# Designing an antibody Fv against HPr

The target is HPr from Anaerolineaceae, a phosphocarrier protein of bacterial sugar uptake. The site is an exposed strand edge, with the loops and helix beside it.

Target sequence: MKELNIYLNNQSGLHARPAKNFVNFVKEYSSDIAVLHGGKKANGKSLISILTLGVESGSTIKIEITGEDEEAAFSSLKESIEKGLLGE

Starting Fv: VH: EVQLVQSGAEVKKPGESLKISCRGSGYTFTSLTVGWVRQMPGKGLEWMGIIKLNFGDTRYSPSFQGQVTISADKSINTAYLQWSSLKASDTAMYYCARSKILVVGGGGLYEYWGQGTLVTVSS VL: DIQMTQSPSSLSASVGDRVTITCRASQSIYKALNWYQQKPGKTPKLLIYAASTLQSGVPSRFSGSGSGTDFTLTISSLQPEDFATYYCQQTYGSSPISFGQGTKVEIK

Modelled complex:
Amino acid sequence: MKELNIYLNNQSGLHARPAKNFVNFVKEYSSDIAVLHGGKKANGKSLISILTLGVESGSTIKIEITGEDEEAAFSSLKESIEKGLLGE
Amino acid sequence: EVQLVQSGAEVKKPGESLKISCRGSGYTFTSLTVGWVRQMPGKGLEWMGIIKLNFGDTRYSPSFQGQVTISADKSINTAYLQWSSLKASDTAMYYCARSKILVVGGGGLYEYWGQGTLVTVSS
Amino acid sequence: DIQMTQSPSSLSASVGDRVTITCRASQSIYKALNWYQQKPGKTPKLLIYAASTLQSGVPSRFSGSGSGTDFTLTISSLQPEDFATYYCQQTYGSSPISFGQGTKVEIK
């Protein structure tokens, strides 16, 4: 399992376009993707699950990545977020 | 142990150039962003700007845009702050800072701070 | 640009007192607010991030609250080592990062 901790100070948090972009990105990997916030856990490949999590700007989240391609998913996701996957 | 080590104190005259450095060491940082913060004598903290070490992307506070240059050398995990022509009003303590966790947007979570570089500019 | 206004600019309190420092943003920054402590001659230290999350190693007497525009740092029982200047910092979106002007806490 790989973990990625994020300080999510972008404008929209994990709503609307950031949420859609995140889900579309991680769906390409076979690994299970979980998003944790406020003691709740969401399926990272489900837009409804992510939106229900209610992550607003200035929150912290943890992403847990588990599977055969977890190293590739971790590295690619980290790089994509650094390049603006979740906006600003 | 995560450390940010800055270059030593500088005493300069107006009109001289200066480049100060901030080198990270210890465990791998998840975030590649480095921020620069000014503190004039007896004054508060002022955000100057940020650089993403991996891409070289910079963002400046409007107050510092065109006044300083932020740059980096990723191969040695080092960020730089430089002036082409120092003024007496540049006399201050300069800190670098960064986060261990990934920061989205313009950075700004400063978990680790360098020790500061005192720059004194006088005739 | 987002302006951060701290209150008060300074205060004096006794050991054991409950101390409250406020920070107000010129627009909603949701929870994108951090608090730092700086002792004289020392580097700043992160106390609280994301408005209310306590940084590792920071004593539990420190707490943060608020969202939107109004934020509070509370020290539940002031200790001698808490003599310092405290800064709030907003990090919202693509706006330039800004600090409050600071609050100096002096022990009576």

All structures and binding effects here are computed, and none has been measured at the bench. Antibody residues are marked VH or VL and numbered sequentially along each chain; unmarked residues belong to HPr.

At the start, VH Leu102 and VH Val104 in CDR-H3 pair with the strand backbone at Asn5 and Tyr7. VH Phe55 rests on the helix at Glu82 and Lys83, while VL meets the loops around Asn9 and Ser57. Each round modifies the reference, meaning the best design so far, and substitutions carry forward only when they improve on it.

1. The variant with VH Val104 to Met, VL Ala32 to Tyr and VL Gly93 to Glu falls far below the reference in predicted binding. VH Val104 normally lies against Leu8, Asn10 and Leu86, and VL Gly93 pairs with the Asn9 backbone. All three replacements are larger, so crowding is plausible, but the model finds no reliable binding mode to inspect.

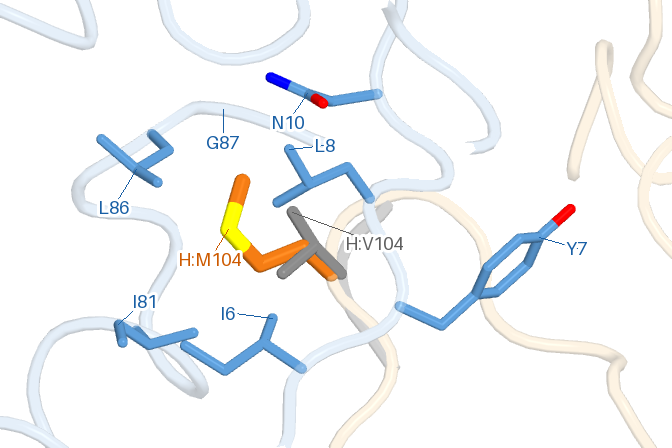
VH Val104 to Met near Leu8, Asn10 and Leu86, with the old side chain gray, the new one orange and HPr residues blue. Here and below, any dashes link polar atoms that lie close in one sampled model; the discussion ignores those that don't recur across predictions.

2. For the substitution set VH Val104 to Leu and VH Gly107 to Gln, the computed standing is far below the reference. Both original residues hydrogen-bond to Asn9 through their backbones. The variant cannot be placed with confidence; perhaps this loop needs a compact valine, a flexible glycine, or both.

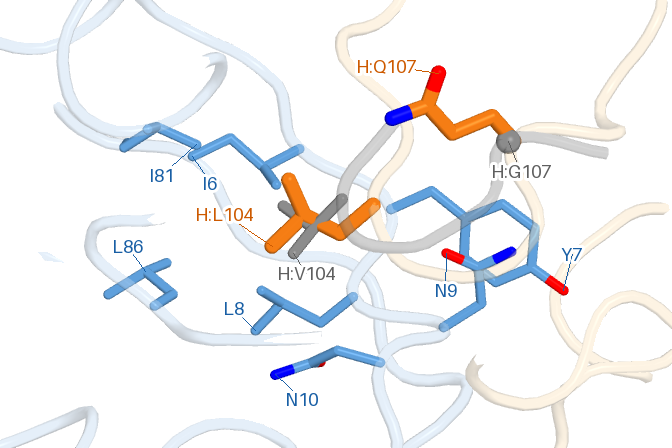
VH Val104 to Leu and VH Gly107 to Gln, with Tyr7, Leu8 and Asn9.

3. Our model suggests that VH Ile101 to Ser, VH Val103 to His and VL Ala32 to Lys together hinder recognition. The lysine adds hydrogen bonds to Asn9, Asn10 and Ser57, but VL Tyr30 and VL Lys31 lose their Ser57 contacts. Both new VH residues touch Tyr7, where burying polar groups may cost more than the added bonds repay.

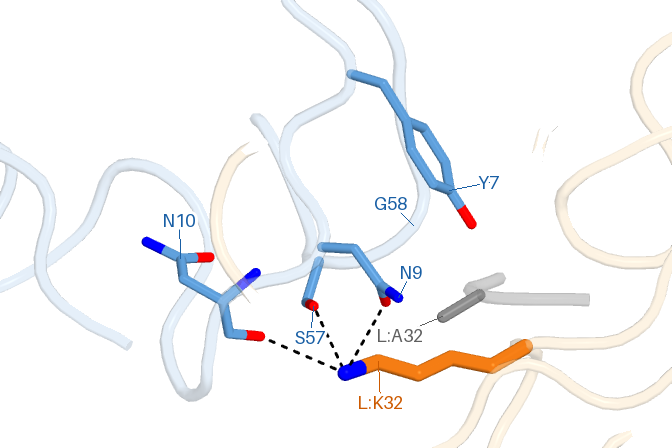
VL Ala32 to Lys, with Asn9, Asn10 and Ser57.

4. With VH Leu32 to Asn, VL Tyr92 to Phe and VL Ser94 to Asn, predicted binding outperforms the reference, and all three carry forward. VL Phe92 stays against Gln11 and Ser57 without the hydrogen bond to the Gln11 backbone, suggesting that the ring suffices. VL Asn94 now reaches Glu88, while VH Asn32, like the leucine, only grazes Glu82. Their contributions cannot be separated.

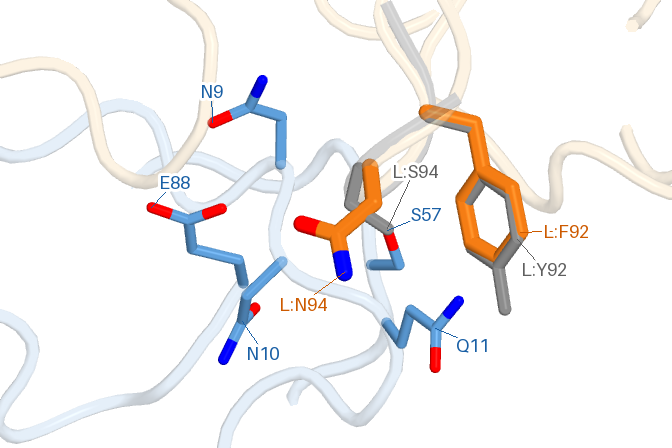
VL Tyr92 to Phe and VL Ser94 to Asn, with Gln11, Ser57 and Glu88.

5. The pair VH Leu102 to Ile and VL Thr91 to Val ranks below the new reference in the prediction. Isoleucine keeps the strand pairing but trades Leu4 for Lys78, so the position of its branch may matter. Valine still touches Tyr7 but lacks the hydroxyl that hydrogen-bonded to it.

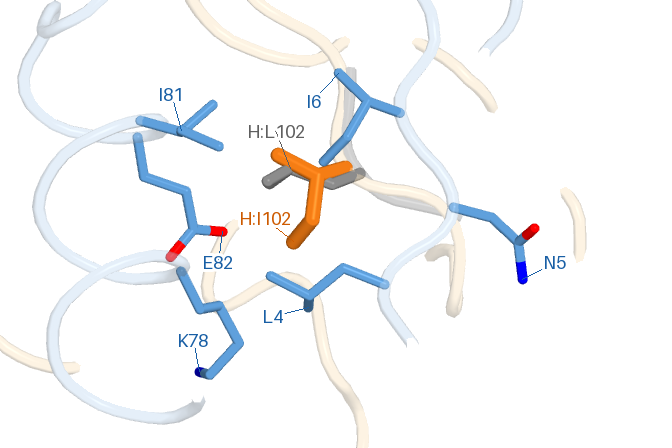
VH Leu102 to Ile, with Leu4, Ile6, Lys78 and Ile81.

6. The model suggests that combining VH Phe55 to Ala, VL Lys31 to Tyr and VL Asn34 to Gln weakens recognition. Both VL replacements preserve their predecessors' contacts, whereas alanine no longer reaches Glu82 and Lys83. Uncovering the helix is a plausible cost, although VH Leu102 also loses its backbone bond to Asn5.

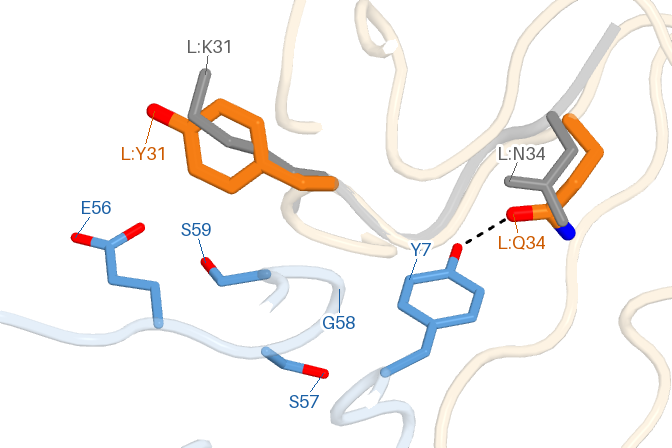
VL Lys31 to Tyr and VL Asn34 to Gln, with Tyr7, Glu56 and Gly58.

7. The variant with VH Val103 to Tyr and VL Asn94 to Arg is predicted to bind far less well than the reference. Arginine gains a salt bridge to Glu88, and tyrosine keeps the contact with Tyr7. However, contacts with Asn5, Asn9 and Glu56 disappear elsewhere, possibly because the larger residues shift how the Fv sits.

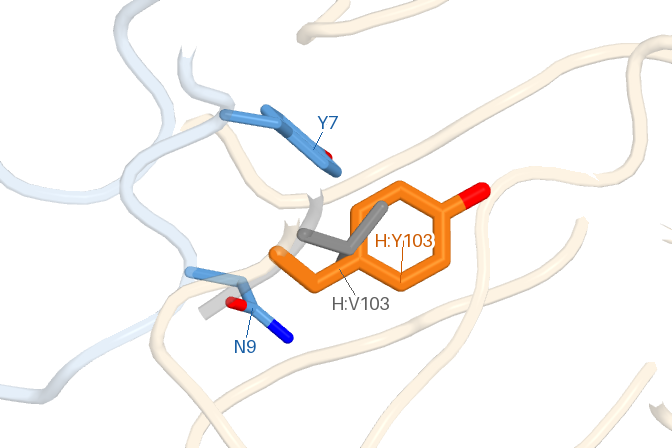
VH Val103 to Tyr, with Tyr7 and Asn9.

8. For VH Thr30 to His, VL Lys31 to His and VL Thr91 to His, the computed standing is far below the reference. VL His91 engages Tyr7 and Asn9 more extensively, but VH His30 leaves Lys78 and VL His31 leaves Glu56. The VH Leu102 bond to Asn5 also goes, suggesting local gains at the expense of overall fit.

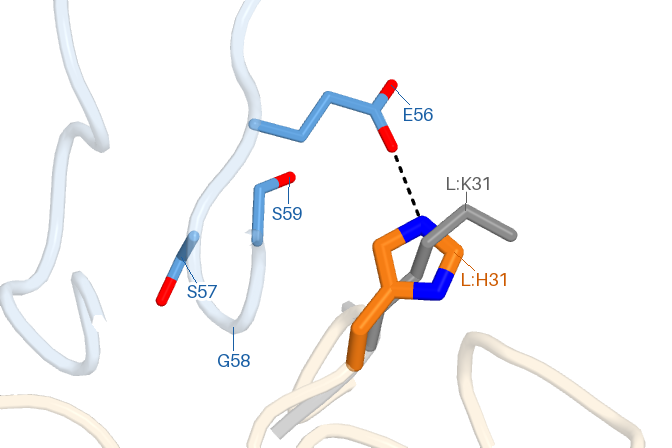
VL Lys31 to His, with Glu56, Ser57 and Gly58.

9. Our model indicates that VH Val103 to Gly with VL Thr91 to Val hinders recognition. Glycine gives up the packing against Tyr7 and may loosen the loop. As in round 5, VL Val91 replaces a hydrogen bond to Tyr7 with nonpolar contact, although neither round tests it alone.

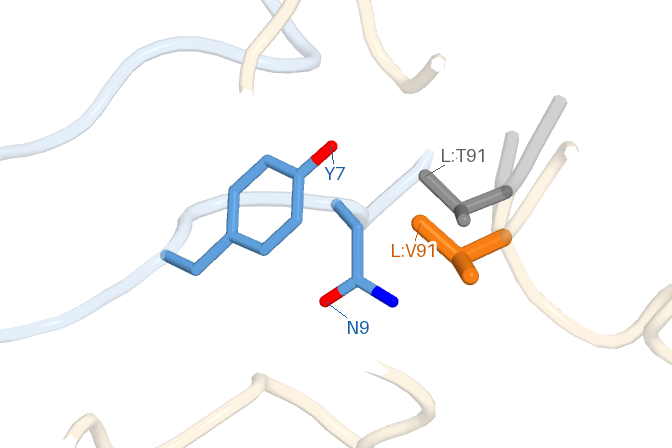
VL Thr91 to Val, with Tyr7 and Asn9.

10. With VH Thr30 to Asp, VH Val104 to Phe and VL Ala50 to Val, modelled binding greatly underperforms the reference. Phenylalanine extends to Ile81, Gly84 and Gly87, and VL Val50 meets Gly58 and Ser59. Meanwhile VH Asp30 scarcely reaches Lys78, and CDR-L1 loses contacts with Glu56 and Ser57. The added bulk may wedge the partners apart.

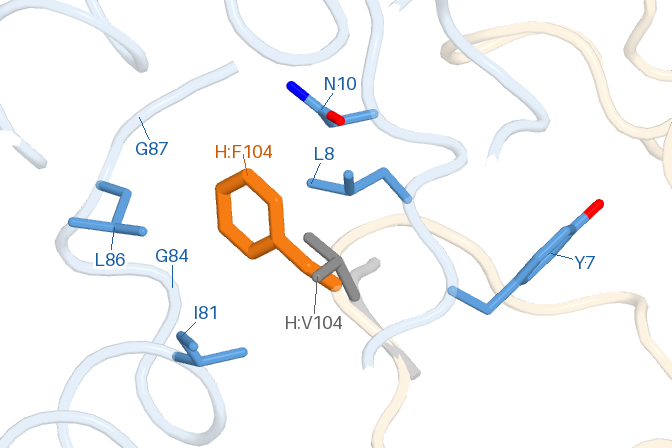
VH Val104 to Phe, with Leu8, Ile81 and Leu86.

11. The substitution set VH Gly106 to Pro and VL Ile29 to Leu ranks above the reference in the prediction, and both carry forward. Neither position makes much contact with HPr before or after, so the contacts do not explain the gain. Proline might help hold CDR-H3 in its bound shape.

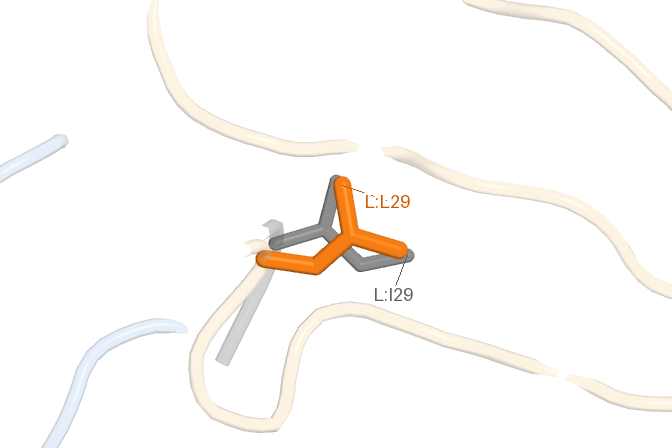
VL Ile29 to Leu, with no HPr residue close enough to draw.

12. The model suggests that VH Leu109 to Pro with VL Tyr30 to Arg enhances recognition, making this the reference. The two positions still lie against Tyr7 and Ser57, respectively. VH Ser99 now meets Tyr7, and VH Val104 reaches Ile6 and pairs with the Asn9 backbone, though VL Asn34 loses its Tyr7 bond. A better seated CDR-H3 is one possible explanation.

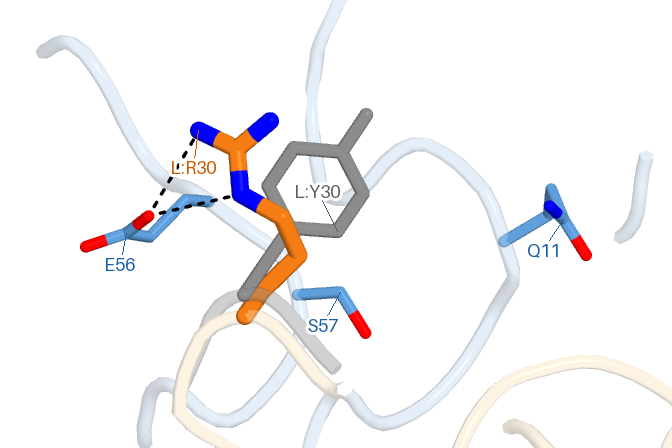
VL Tyr30 to Arg, with Gln11, Glu56 and Ser57.

13. The variant with VH Val104 to Thr and VL Ala50 to Leu falls far short of the reference in predicted binding. Threonine resembles valine in shape and hydrogen-bonds to Asn9 and Asn10, but loses the hydrophobic packing against Ile6, Leu8 and Leu86. VL Leu50 meets Tyr7, Gly58 and Ser59 while VL Lys31 releases Glu56 and Ser57, echoing round 10.

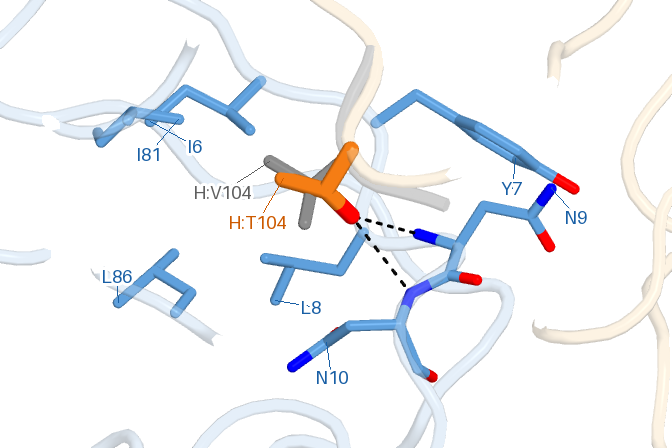
VH Val104 to Thr, with Ile6, Leu8, Asn9 and Leu86.

14. For VH Ile101 to Trp, VH Leu102 to Gly and VL Gly93 to Ile, the computed standing is far below the reference. No dependable complex emerges. Glycine removes the side chain that lay among Leu4, Ile6, Ile81 and Glu82, while the two larger residues could obstruct the strand and Asn9.

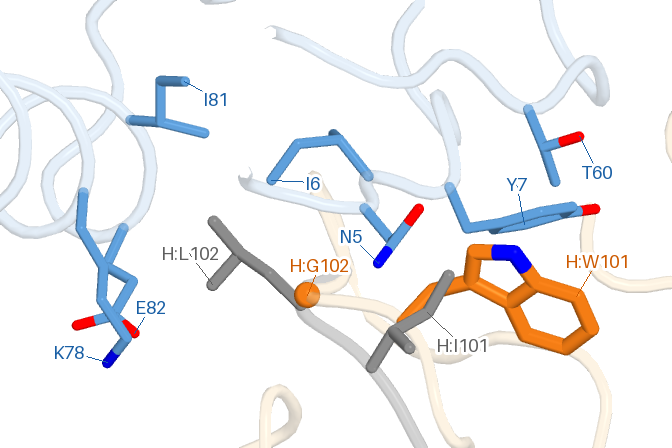
VH Leu102 to Gly and VH Ile101 to Trp, with Asn5, Ile6, Tyr7 and Ile81.

15. Our model suggests that VH Glu111 to Phe with VL Lys31 to Asn severely hinders recognition. The glutamate touches and hydrogen-bonds to Tyr7; phenylalanine does neither. The shorter, neutral VL Asn31 keeps the Ser57 backbone bond but loses the acidic Glu56. Either loss could contribute.

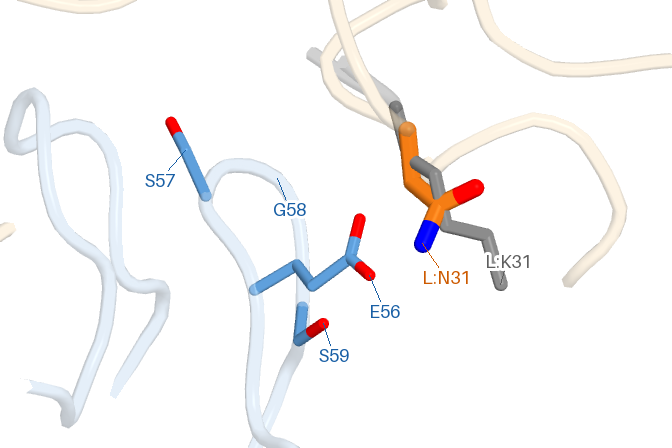
VL Lys31 to Asn, with Glu56, Ser57 and Gly58.

16. With VH Asn32 to Leu, VH Pro109 to Leu and VL Lys31 to Asn, predicted binding is far poorer than the reference's. The VH reversions change little locally, although VH Ser99 loses Tyr7 and VH Val104 loses Ile6. VL Asn31 now only brushes Ser57 and Gly58. Alongside round 15, this casts suspicion on that asparagine without isolating it.

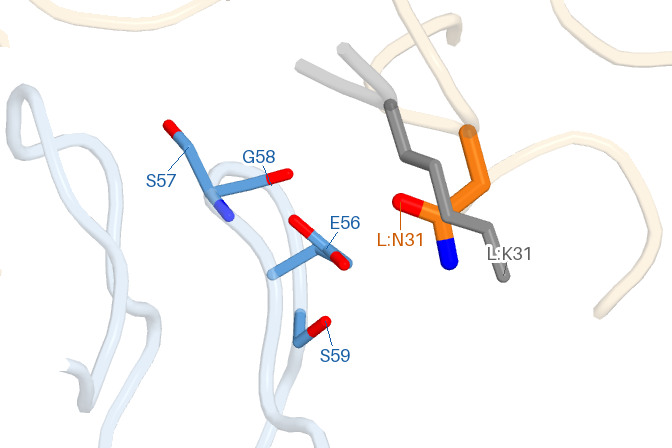
VL Lys31 to Asn beside the HPr segment from Glu56 to Ser59.

The best design comes from round 12 and is predicted to be far better than the start. It carries Asn32, Pro106 and Pro109 in VH, and Leu29, Arg30, Phe92 and Asn94 in VL.

Final Fv: VH: EVQLVQSGAEVKKPGESLKISCRGSGYTFTSNTVGWVRQMPGKGLEWMGIIKLNFGDTRYSPSFQGQVTISADKSINTAYLQWSSLKASDTAMYYCARSKILVVGPGGPYEYWGQGTLVTVSS VL: DIQMTQSPSSLSASVGDRVTITCRASQSLRKALNWYQQKPGKTPKLLIYAASTLQSGVPSRFSGSGSGTDFTLTISSLQPEDFATYYCQQTFGNSPISFGQGTKVEIK

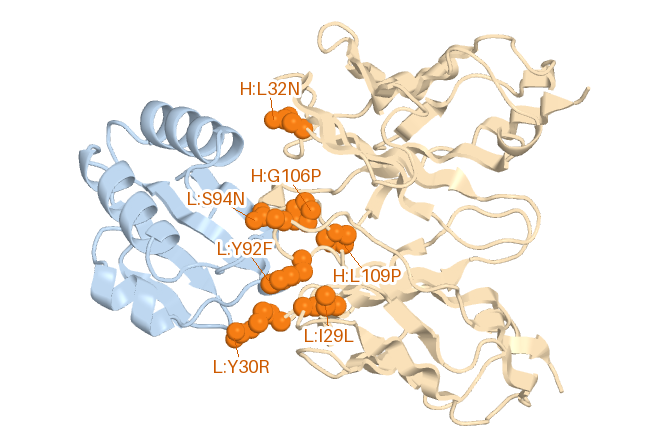
The final complex, with HPr pale blue, the Fv pale orange and side chains that differ from the start as orange spheres.

The predictions favor a CDR-H3 that pairs with HPr's backbone from Tyr7 to Asn10, placing VH Leu102 and the compact, nonpolar VH Val104 against the hydrophobic residues alongside. Around Tyr7 they favor nonpolar packing from VH Ile101, VH Val103 and VH Pro109, plus a polar partner in VH Glu111. VH Pro106 may steady the loop. The preferred supporting residues are aromatic rings at VH 55 and VL 92, the small VL Thr91 and VL Gly93 bonding to Asn9, and a long, basic VL Lys31 beside Glu56.

Because substitutions always come in groups, these preferences remain inferences. The predictions argue against bulk or polarity at VH 104, stripping the side chain from VH 102 or VH 103, and enlarging VL 32, VL 50 or VL 93. They also disfavor new contacts bought at the expense of the hold on Glu56 and Ser57.